# Editing a minibinder against a plasmid stabilization protein

A tryptophan on one of the target's strands was the landmark of this site. Beside it lay a phenylalanine, and around the pair were a threonine-bearing helix face, a loop with both polar and nonpolar side chains, and a C-terminal tail ending in methionine and leucine. The target was a plasmid stabilization system protein from Sphingobacteriaceae, possibly a single domain of it, and the binder was a helical miniprotein of 69 residues. The structures and the changes in binding were all computed, and none was checked by measurement.

Target sequence: MSHPISVSKTALETFETIRNQIRERLGKKAVEDFERNTIKILTLIQQSPYMYKETELNPNIRKGLIKKVSSVFYEIKSDRIEVLFFWDNRQEPML

Starting binder: MFEKEVKELKEELKNNPVSPEARKILEKLISKMESLVKEGNPKDIPQIKMLYLIIKVVLKIAIEEAKKQ

Here is the predicted structure of the unmutated complex.
Amino acid sequence: MSHPISVSKTALETFETIRNQIRERLGKKAVEDFERNTIKILTLIQQSPYMYKETELNPNIRKGLIKKVSSVFYEIKSDRIEVLFFWDNRQEPML
Amino acid sequence: MFEKEVKELKEELKNNPVSPEARKILEKLISKMESLVKEGNPKDIPQIKMLYLIIKVVLKIAIEEAKKQ
Repeated sequence: MSHPISVSKTALETFETIRNQIRERLGKKAVEDFERNTIKILTLIQQSPYMYKETELNPNIRKGLIKKVSSVFYEIKSDRIEVLFFWDNRQEPML
Repeated sequence: MFEKEVKELKEELKNNPVSPEARKILEKLISKMESLVKEGNPKDIPQIKMLYLIIKVVLKIAIEEAKKQ
């Protein structure tokens, strides 16, 4: 039985920022690929929430990979999976 | 622009408990935000806003985790 996915306001805003950066640099096709790959990764996370490594921040917070473009950070809660924010992997690897 | 926000984040990190690992991560994130703010390039405003939002989430999580221990 899978947990429902909840997307935080911060996650939406960081997703939009990264999507806009992709559009400016690489164009519409790259945006469509990013969107498709994001949906694919969120589906995998819903099916297998523990497949990605824990972060050093908290044992319940994990980092999923969306190709080499972005990471998605999510928290596994008792009743849901909450998407916290998206991170742009083309900047320094601070996360 | 955003200098106040950098100062507020630094004070919040200073005044709250976080693990050594979380502190190291947060210091790097805040330092990156500060460097972009100092450089003043308008093209960086979206990245600065994104960093601010991420740092606030990470800081909240780190403080809550430290309080459990």

In the starting model, the binder's third helix supplied most of the interface. Its L51 and I54 lay against that tryptophan, target W87, while I54, V57 and V58 covered target F85. Binder M50 and L53 faced the target helix, and Q47 hydrogen-bonded to target Q91. From the second helix, binder K28, L29 and K32 met M94 in the target's tail.

Each step was made on, and compared with, the parent sequence, meaning the best design up to that point.

## Step 1: E65Y

Carrying E65Y, the binder was predicted to bind better than the parent sequence. The glutamate, late in helix 3, had touched target N58 and hydrogen-bonded to it. Tyrosine gave up that bond but rested on both N58 and P59 of the target loop, and binder I25 came into contact with target L57. Aromatic rings often sit well against proline, which may have outweighed the lost bond. E65Y was carried forward.

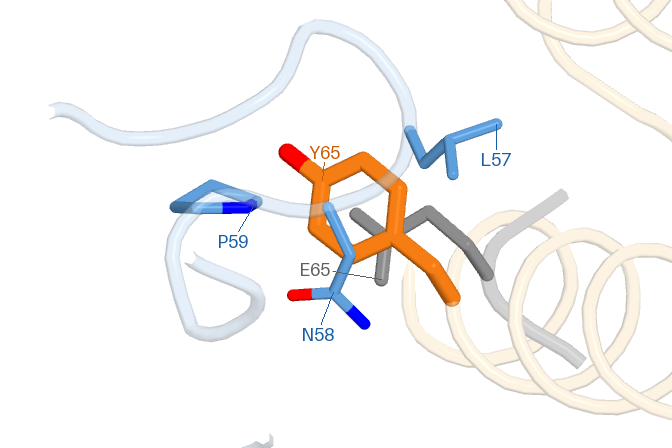
E65Y beside target L57, N58 and P59, with the old side chain in gray, the new one in orange and the target's residues in blue. Only one of the repeated predictions is pictured each time, with dashes for its possible hydrogen bonds; only those that persist from model to model count as bonds in the text.

## Step 2: E21N and L29W

As a result of E21N and L29W, much of the predicted affinity was lost. Both positions were in helix 2. E21 had rested against target E56, which asparagine only grazed. L29 had fitted among target W87, M94 and L95, and tryptophan kept the tail contacts but no longer reached W87.

Elsewhere, binder K28 and K32 left target M94, and V57 left target F85. New contacts, from binder I25 to L95, M50 to W87 and K28 to E92 (a salt bridge), evidently did not compensate. The shifts suggested that the large ring had unsettled the packing, though the edits were not tested apart. Neither was kept.

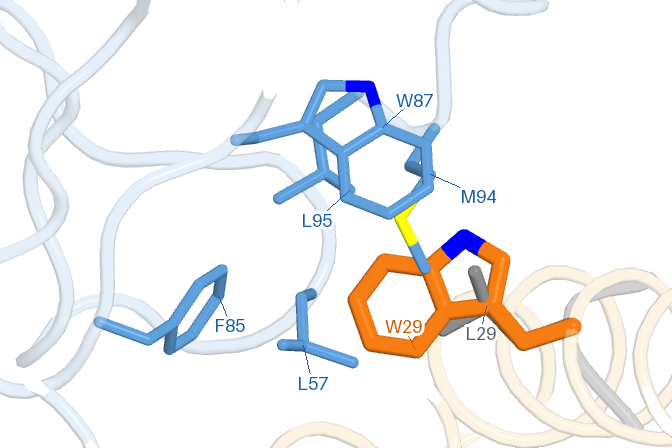
L29W with target L57, F85, W87, M94 and L95.

## Step 3: E21D and I54L

The E21D and I54L variant showed far poorer predicted binding. It could not be placed reliably on the target, so there were no new contacts to read. E21D shortened the acid facing target E56. I54L moved a branch point in the side chain that had touched target T14, F85 and W87. Such a central position may be sensitive to shape even at constant size, but the aspartate could also have been responsible. The parent sequence stayed.

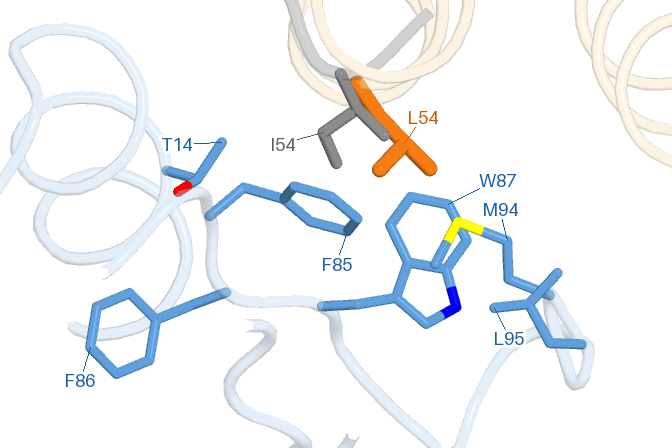
I54L among target T14, F85, F86, W87, M94 and L95.

## Step 4: I54M and I61N

With I54M and I61N, the binder was modelled as greatly impaired in binding, and its position on the target was uncertain. Methionine put a flexible, unbranched chain where isoleucine had met target F85 and W87. Asparagine replaced binder I61, which had made a nonpolar contact with the target's own I61, on a strand. Either looser packing or a polar amide on a hydrophobic patch could have caused the loss. Both edits were dropped.

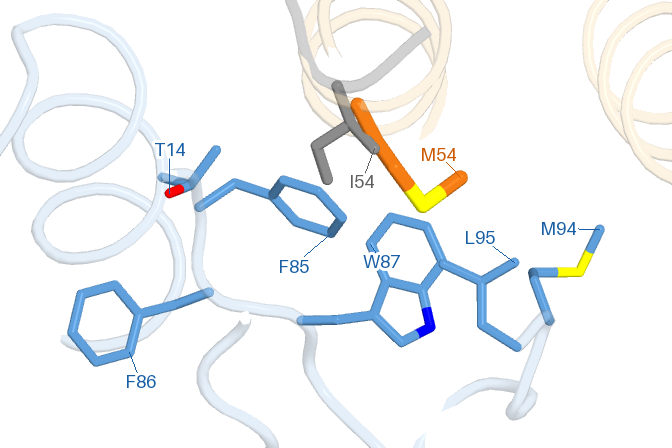
I54M and the surrounding target residues T14, F85, F86, W87, M94 and L95.

## Step 5: Y65M

Y65M brought a large loss of predicted affinity. Methionine touched target N58 and P59 just as tyrosine had, so the identity of the partners did not explain the result. A flat, rigid ring may simply have covered this loop better than a flexible chain could. Tyrosine was retained.

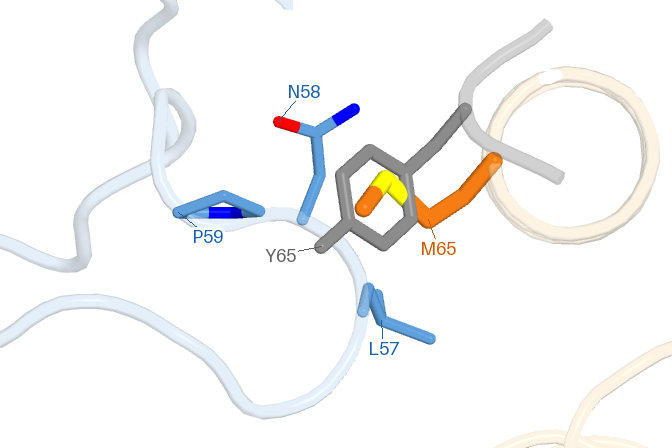
Y65M next to target L57, N58 and P59.

## Step 6: L53P and V57Y

The variant with L53P and V57Y showed much poorer computed binding and had no dependable placement. L53 had lain against target E13, and V57 against target T10 and F85. Proline in the middle of helix 3 would remove a backbone hydrogen bond and tend to bend it, while tyrosine would need far more room than valine. Either could plausibly have disrupted the main binding helix, and neither went forward.

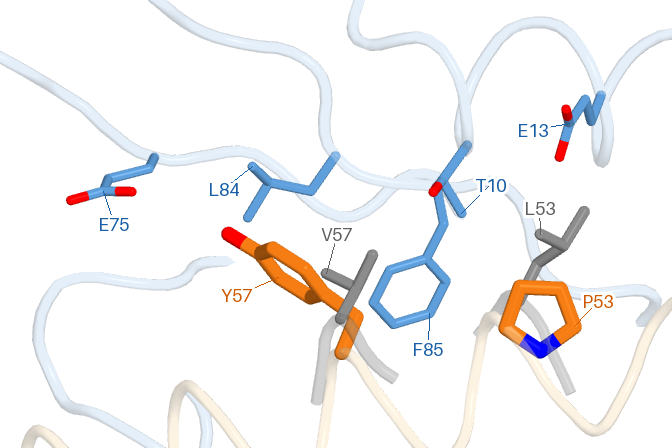
V57Y and L53P with target T10, E13, E75, L84 and F85.

## Step 7: P46L and L53V

Carrying P46L and L53V, the binder was expected to bind less well than the parent sequence. Leucine at 46 settled against target T17, which proline had only brushed. The shorter valine at 53 touched target T10 in place of E13. Binder K32 gained a salt bridge to target E92, but Q47 lost its hydrogen bond to target Q91. Helix 3 may have seated a little differently, at a cost that could not be assigned to one edit. The pair was set aside.

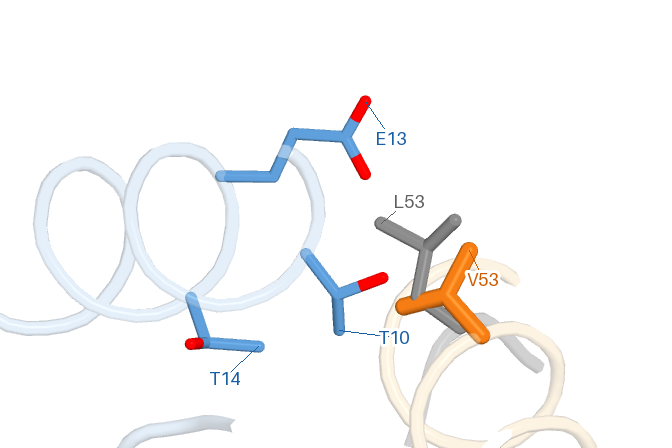
L53V facing target T10, E13 and T14.

## Step 8: Y65N

As a result of Y65N, predicted affinity fell. The small amide still touched target N58 but did not reach P59. That fitted the idea of a useful ring against proline, although reach could not be the whole explanation, since methionine had touched both residues and fared worse. The parent sequence kept Y65.

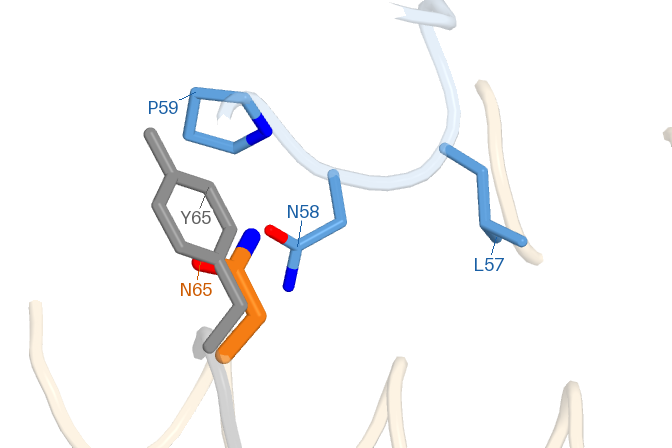
Y65N alongside target L57, N58 and P59.

## Step 9: K32E

The K32E variant showed essentially unchanged predicted binding. Glutamate lay against target M94 as lysine had, presumably through the methylene groups that both possess. Reversing the charge made little difference even with target E92 nearby, which suggested that charge mattered little at this position. The edit was not adopted.

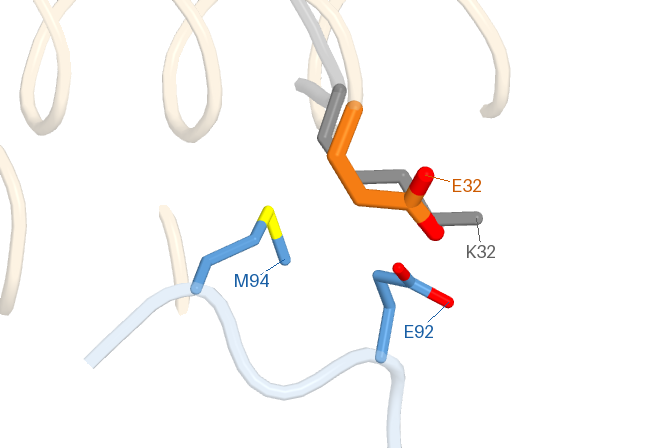
K32E near target E92 and M94.

## Step 10: I25F and Y65F

Carrying I25F and Y65F, the binder was severely impaired in modelled binding, with no trustworthy arrangement of the complex. I25 had touched target L57, and phenylalanine may have been too bulky there. Y65F kept the ring that had covered target N58 and P59 but removed its hydroxyl. Because the edits came together, the step could not show whether that hydroxyl mattered. Both were discarded.

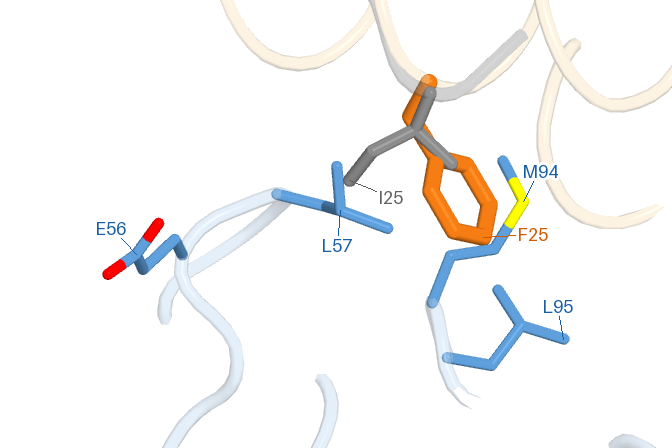
I25F with target E56, L57, M94 and L95.

## Step 11: L53F and I54G

With L53F and I54G, predicted affinity dropped steeply, and the binder could not be located on the target with confidence. Glycine removed the side chain that had spanned target T14, F85 and W87, which would be expected to leave a cavity and make the helix less stable. Phenylalanine added bulk beside target E13. The glycine was the likelier cause on chemical grounds, but it was not isolated. The parent sequence stood.

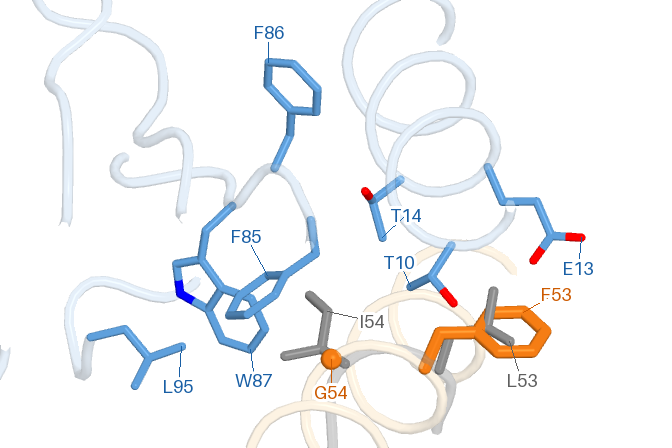
I54G and L53F amid target T10, E13, T14, F85, F86, W87 and L95.

## Step 12: Q47F and Y65I

The Q47F and Y65I variant showed far weaker predicted binding, again without a reliable model of the complex. Phenylalanine could not make the hydrogen bond that glutamine had made to target Q91, and isoleucine offered target N58 and P59 a short, branched chain in place of a ring. The binder may thus have lost a hold at each end of helix 3. Neither edit was kept.

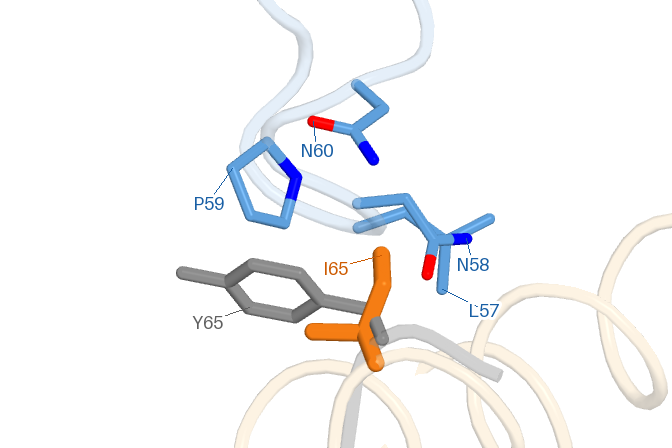
Y65I by target L57, N58, P59 and N60.

## Step 13: K32W

Carrying K32W, the binder was computed to bind more weakly than the parent sequence. Lysine had touched only target M94, whereas tryptophan also reached W87, Q91 and E92. At the same time binder L29 lost target L95. The indole may have won its wider footprint by disturbing the fit of the tail against helix 2. Lysine remained.

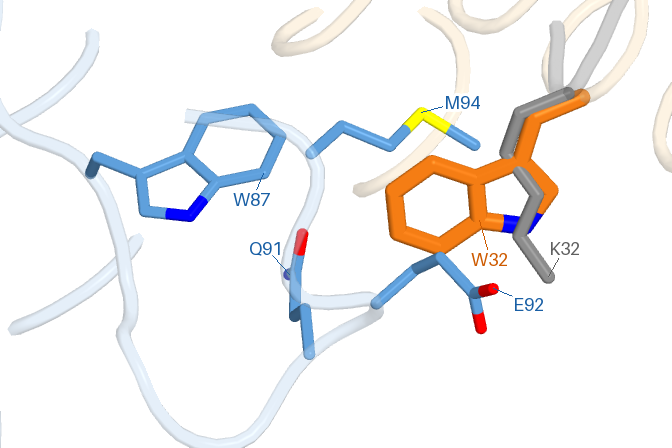
K32W against target W87, Q91, E92 and M94.

## Step 14: K28Y

As a result of K28Y, the expected affinity declined. Tyrosine kept the lysine's contact with target M94 and added target E92, but binder L29 and K32 both lost M94. The ring seemed to have taken the methionine away from its neighbors, a poor trade for a contact with an acidic side chain. The edit was dropped.

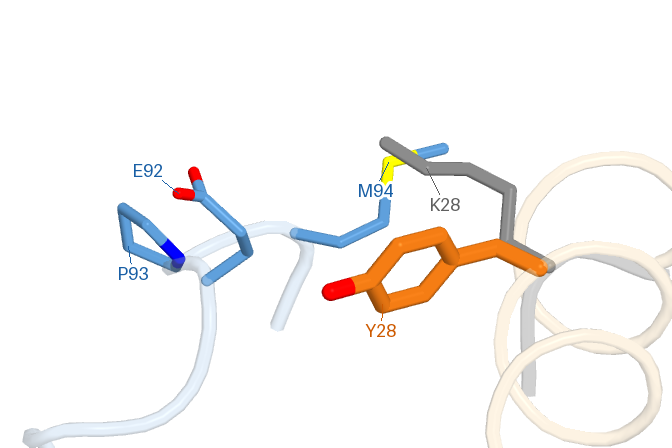
K28Y beside target E92, P93 and M94.

## Step 15: E21K and K32F

The E21K and K32F variant showed better predicted binding. Each new side chain kept the old partner, K21 against target E56 and F32 against target M94, and the backbone of binder I61 gained a hydrogen bond to target N58.

E21K replaced a like-charge pairing with an opposite-charge one. Phenylalanine offered methionine an aromatic face, often a favorable match, without the loss at L29 seen with tryptophan. Either edit or both could have produced the gain, and both entered the parent sequence.

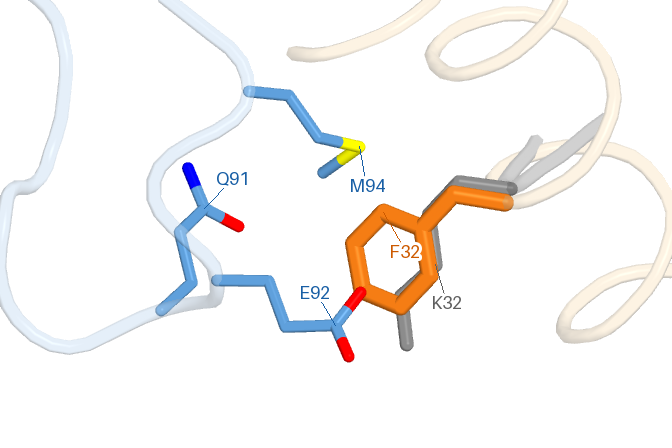
K32F with target Q91, E92 and M94.

## Step 16: E12K and I61Y

Carrying E12K and I61Y, the binder was greatly improved in predicted binding. Binder I61 had by now been touching target I61 and L84. Tyrosine kept those contacts and the backbone hydrogen bond to target N58, added packing against N58 and E75, and hydrogen-bonded to E75. A nonpolar ring with a polar tip appeared well suited to a hydrophobic patch bordered by a carboxylate.

Position 12, in helix 1, had no consistent contact with the target before or after. The contacts therefore pointed to I61Y, though E12K could have contributed through overall charge or helix stability. Both were carried forward.

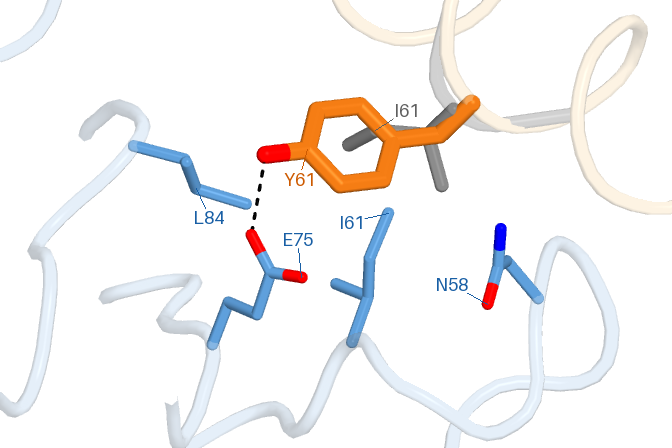
I61Y among target N58, I61, E75 and L84.

## Step 17: F32Y and M50Q

With F32Y and M50Q, predicted affinity was neither appreciably gained nor lost. Tyrosine met target M94 as phenylalanine had. M50 had lain across target T14, T17 and I18, and glutamine gave up I18 while hydrogen-bonding to the backbone of T14. The polar bond may have offset the lost nonpolar contact, or the two edits may have offset each other. The parent sequence was left as it was.

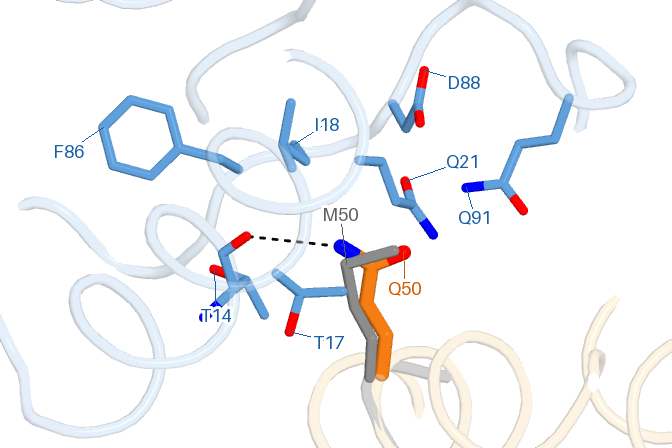
M50Q with target T14, T17, I18, Q21, F86, D88 and Q91.

## The best design

The best design was the one from step 16, carrying E12K, E21K, K32F, I61Y and E65Y. It was predicted to bind far better than the starting binder. Its interface was modelled with confidence and included a salt bridge from binder K21 to target E56.

Final binder: MFEKEVKELKEKLKNNPVSPKARKILEKLISFMESLVKEGNPKDIPQIKMLYLIIKVVLKYAIEYAKKQ

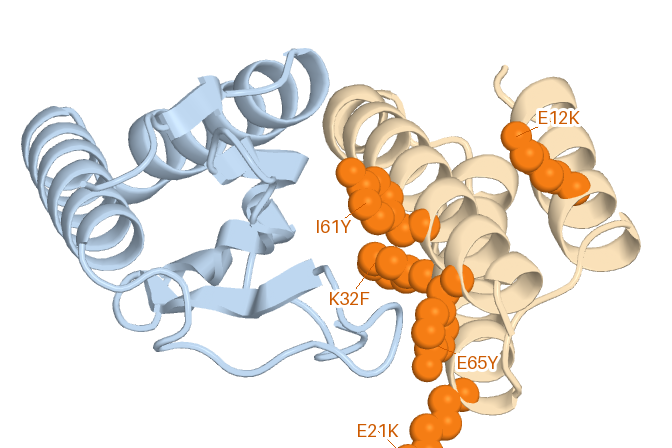
The whole final complex, with the target in pale blue, the binder in pale orange and the side chains that differ from the start as orange spheres.

## What the predictions favored

The predictions favored an aliphatic core over target F85, W87 and L57, supplied by binder I25, L29, L51, I54, V57 and V58. Every variant that altered I25, L29, I54 or V57 fared much worse, although each carried a second edit. They also favored keeping binder L53 against target E13 and Q47 bonded to target Q91, while position 50 appeared to accept methionine or glutamine.

The gains came around that core. The clearest preference was for tyrosine at binder position 65, over target N58 and P59, where it outperformed glutamate, methionine and asparagine. The largest gain came with tyrosine at 61, lying on target I61 and L84 and bonded to E75. Lysine at 21, facing target E56, and phenylalanine at 32, on target M94, were favored as a pair.

The predictions argued against tryptophan at binder position 32 and tyrosine at 28, each of which added contacts while costing a neighbor its hold on the target's tail. With less certainty, they also argued against larger rings in the core, a small polar residue at 61, and proline or glycine in the middle of helix 3.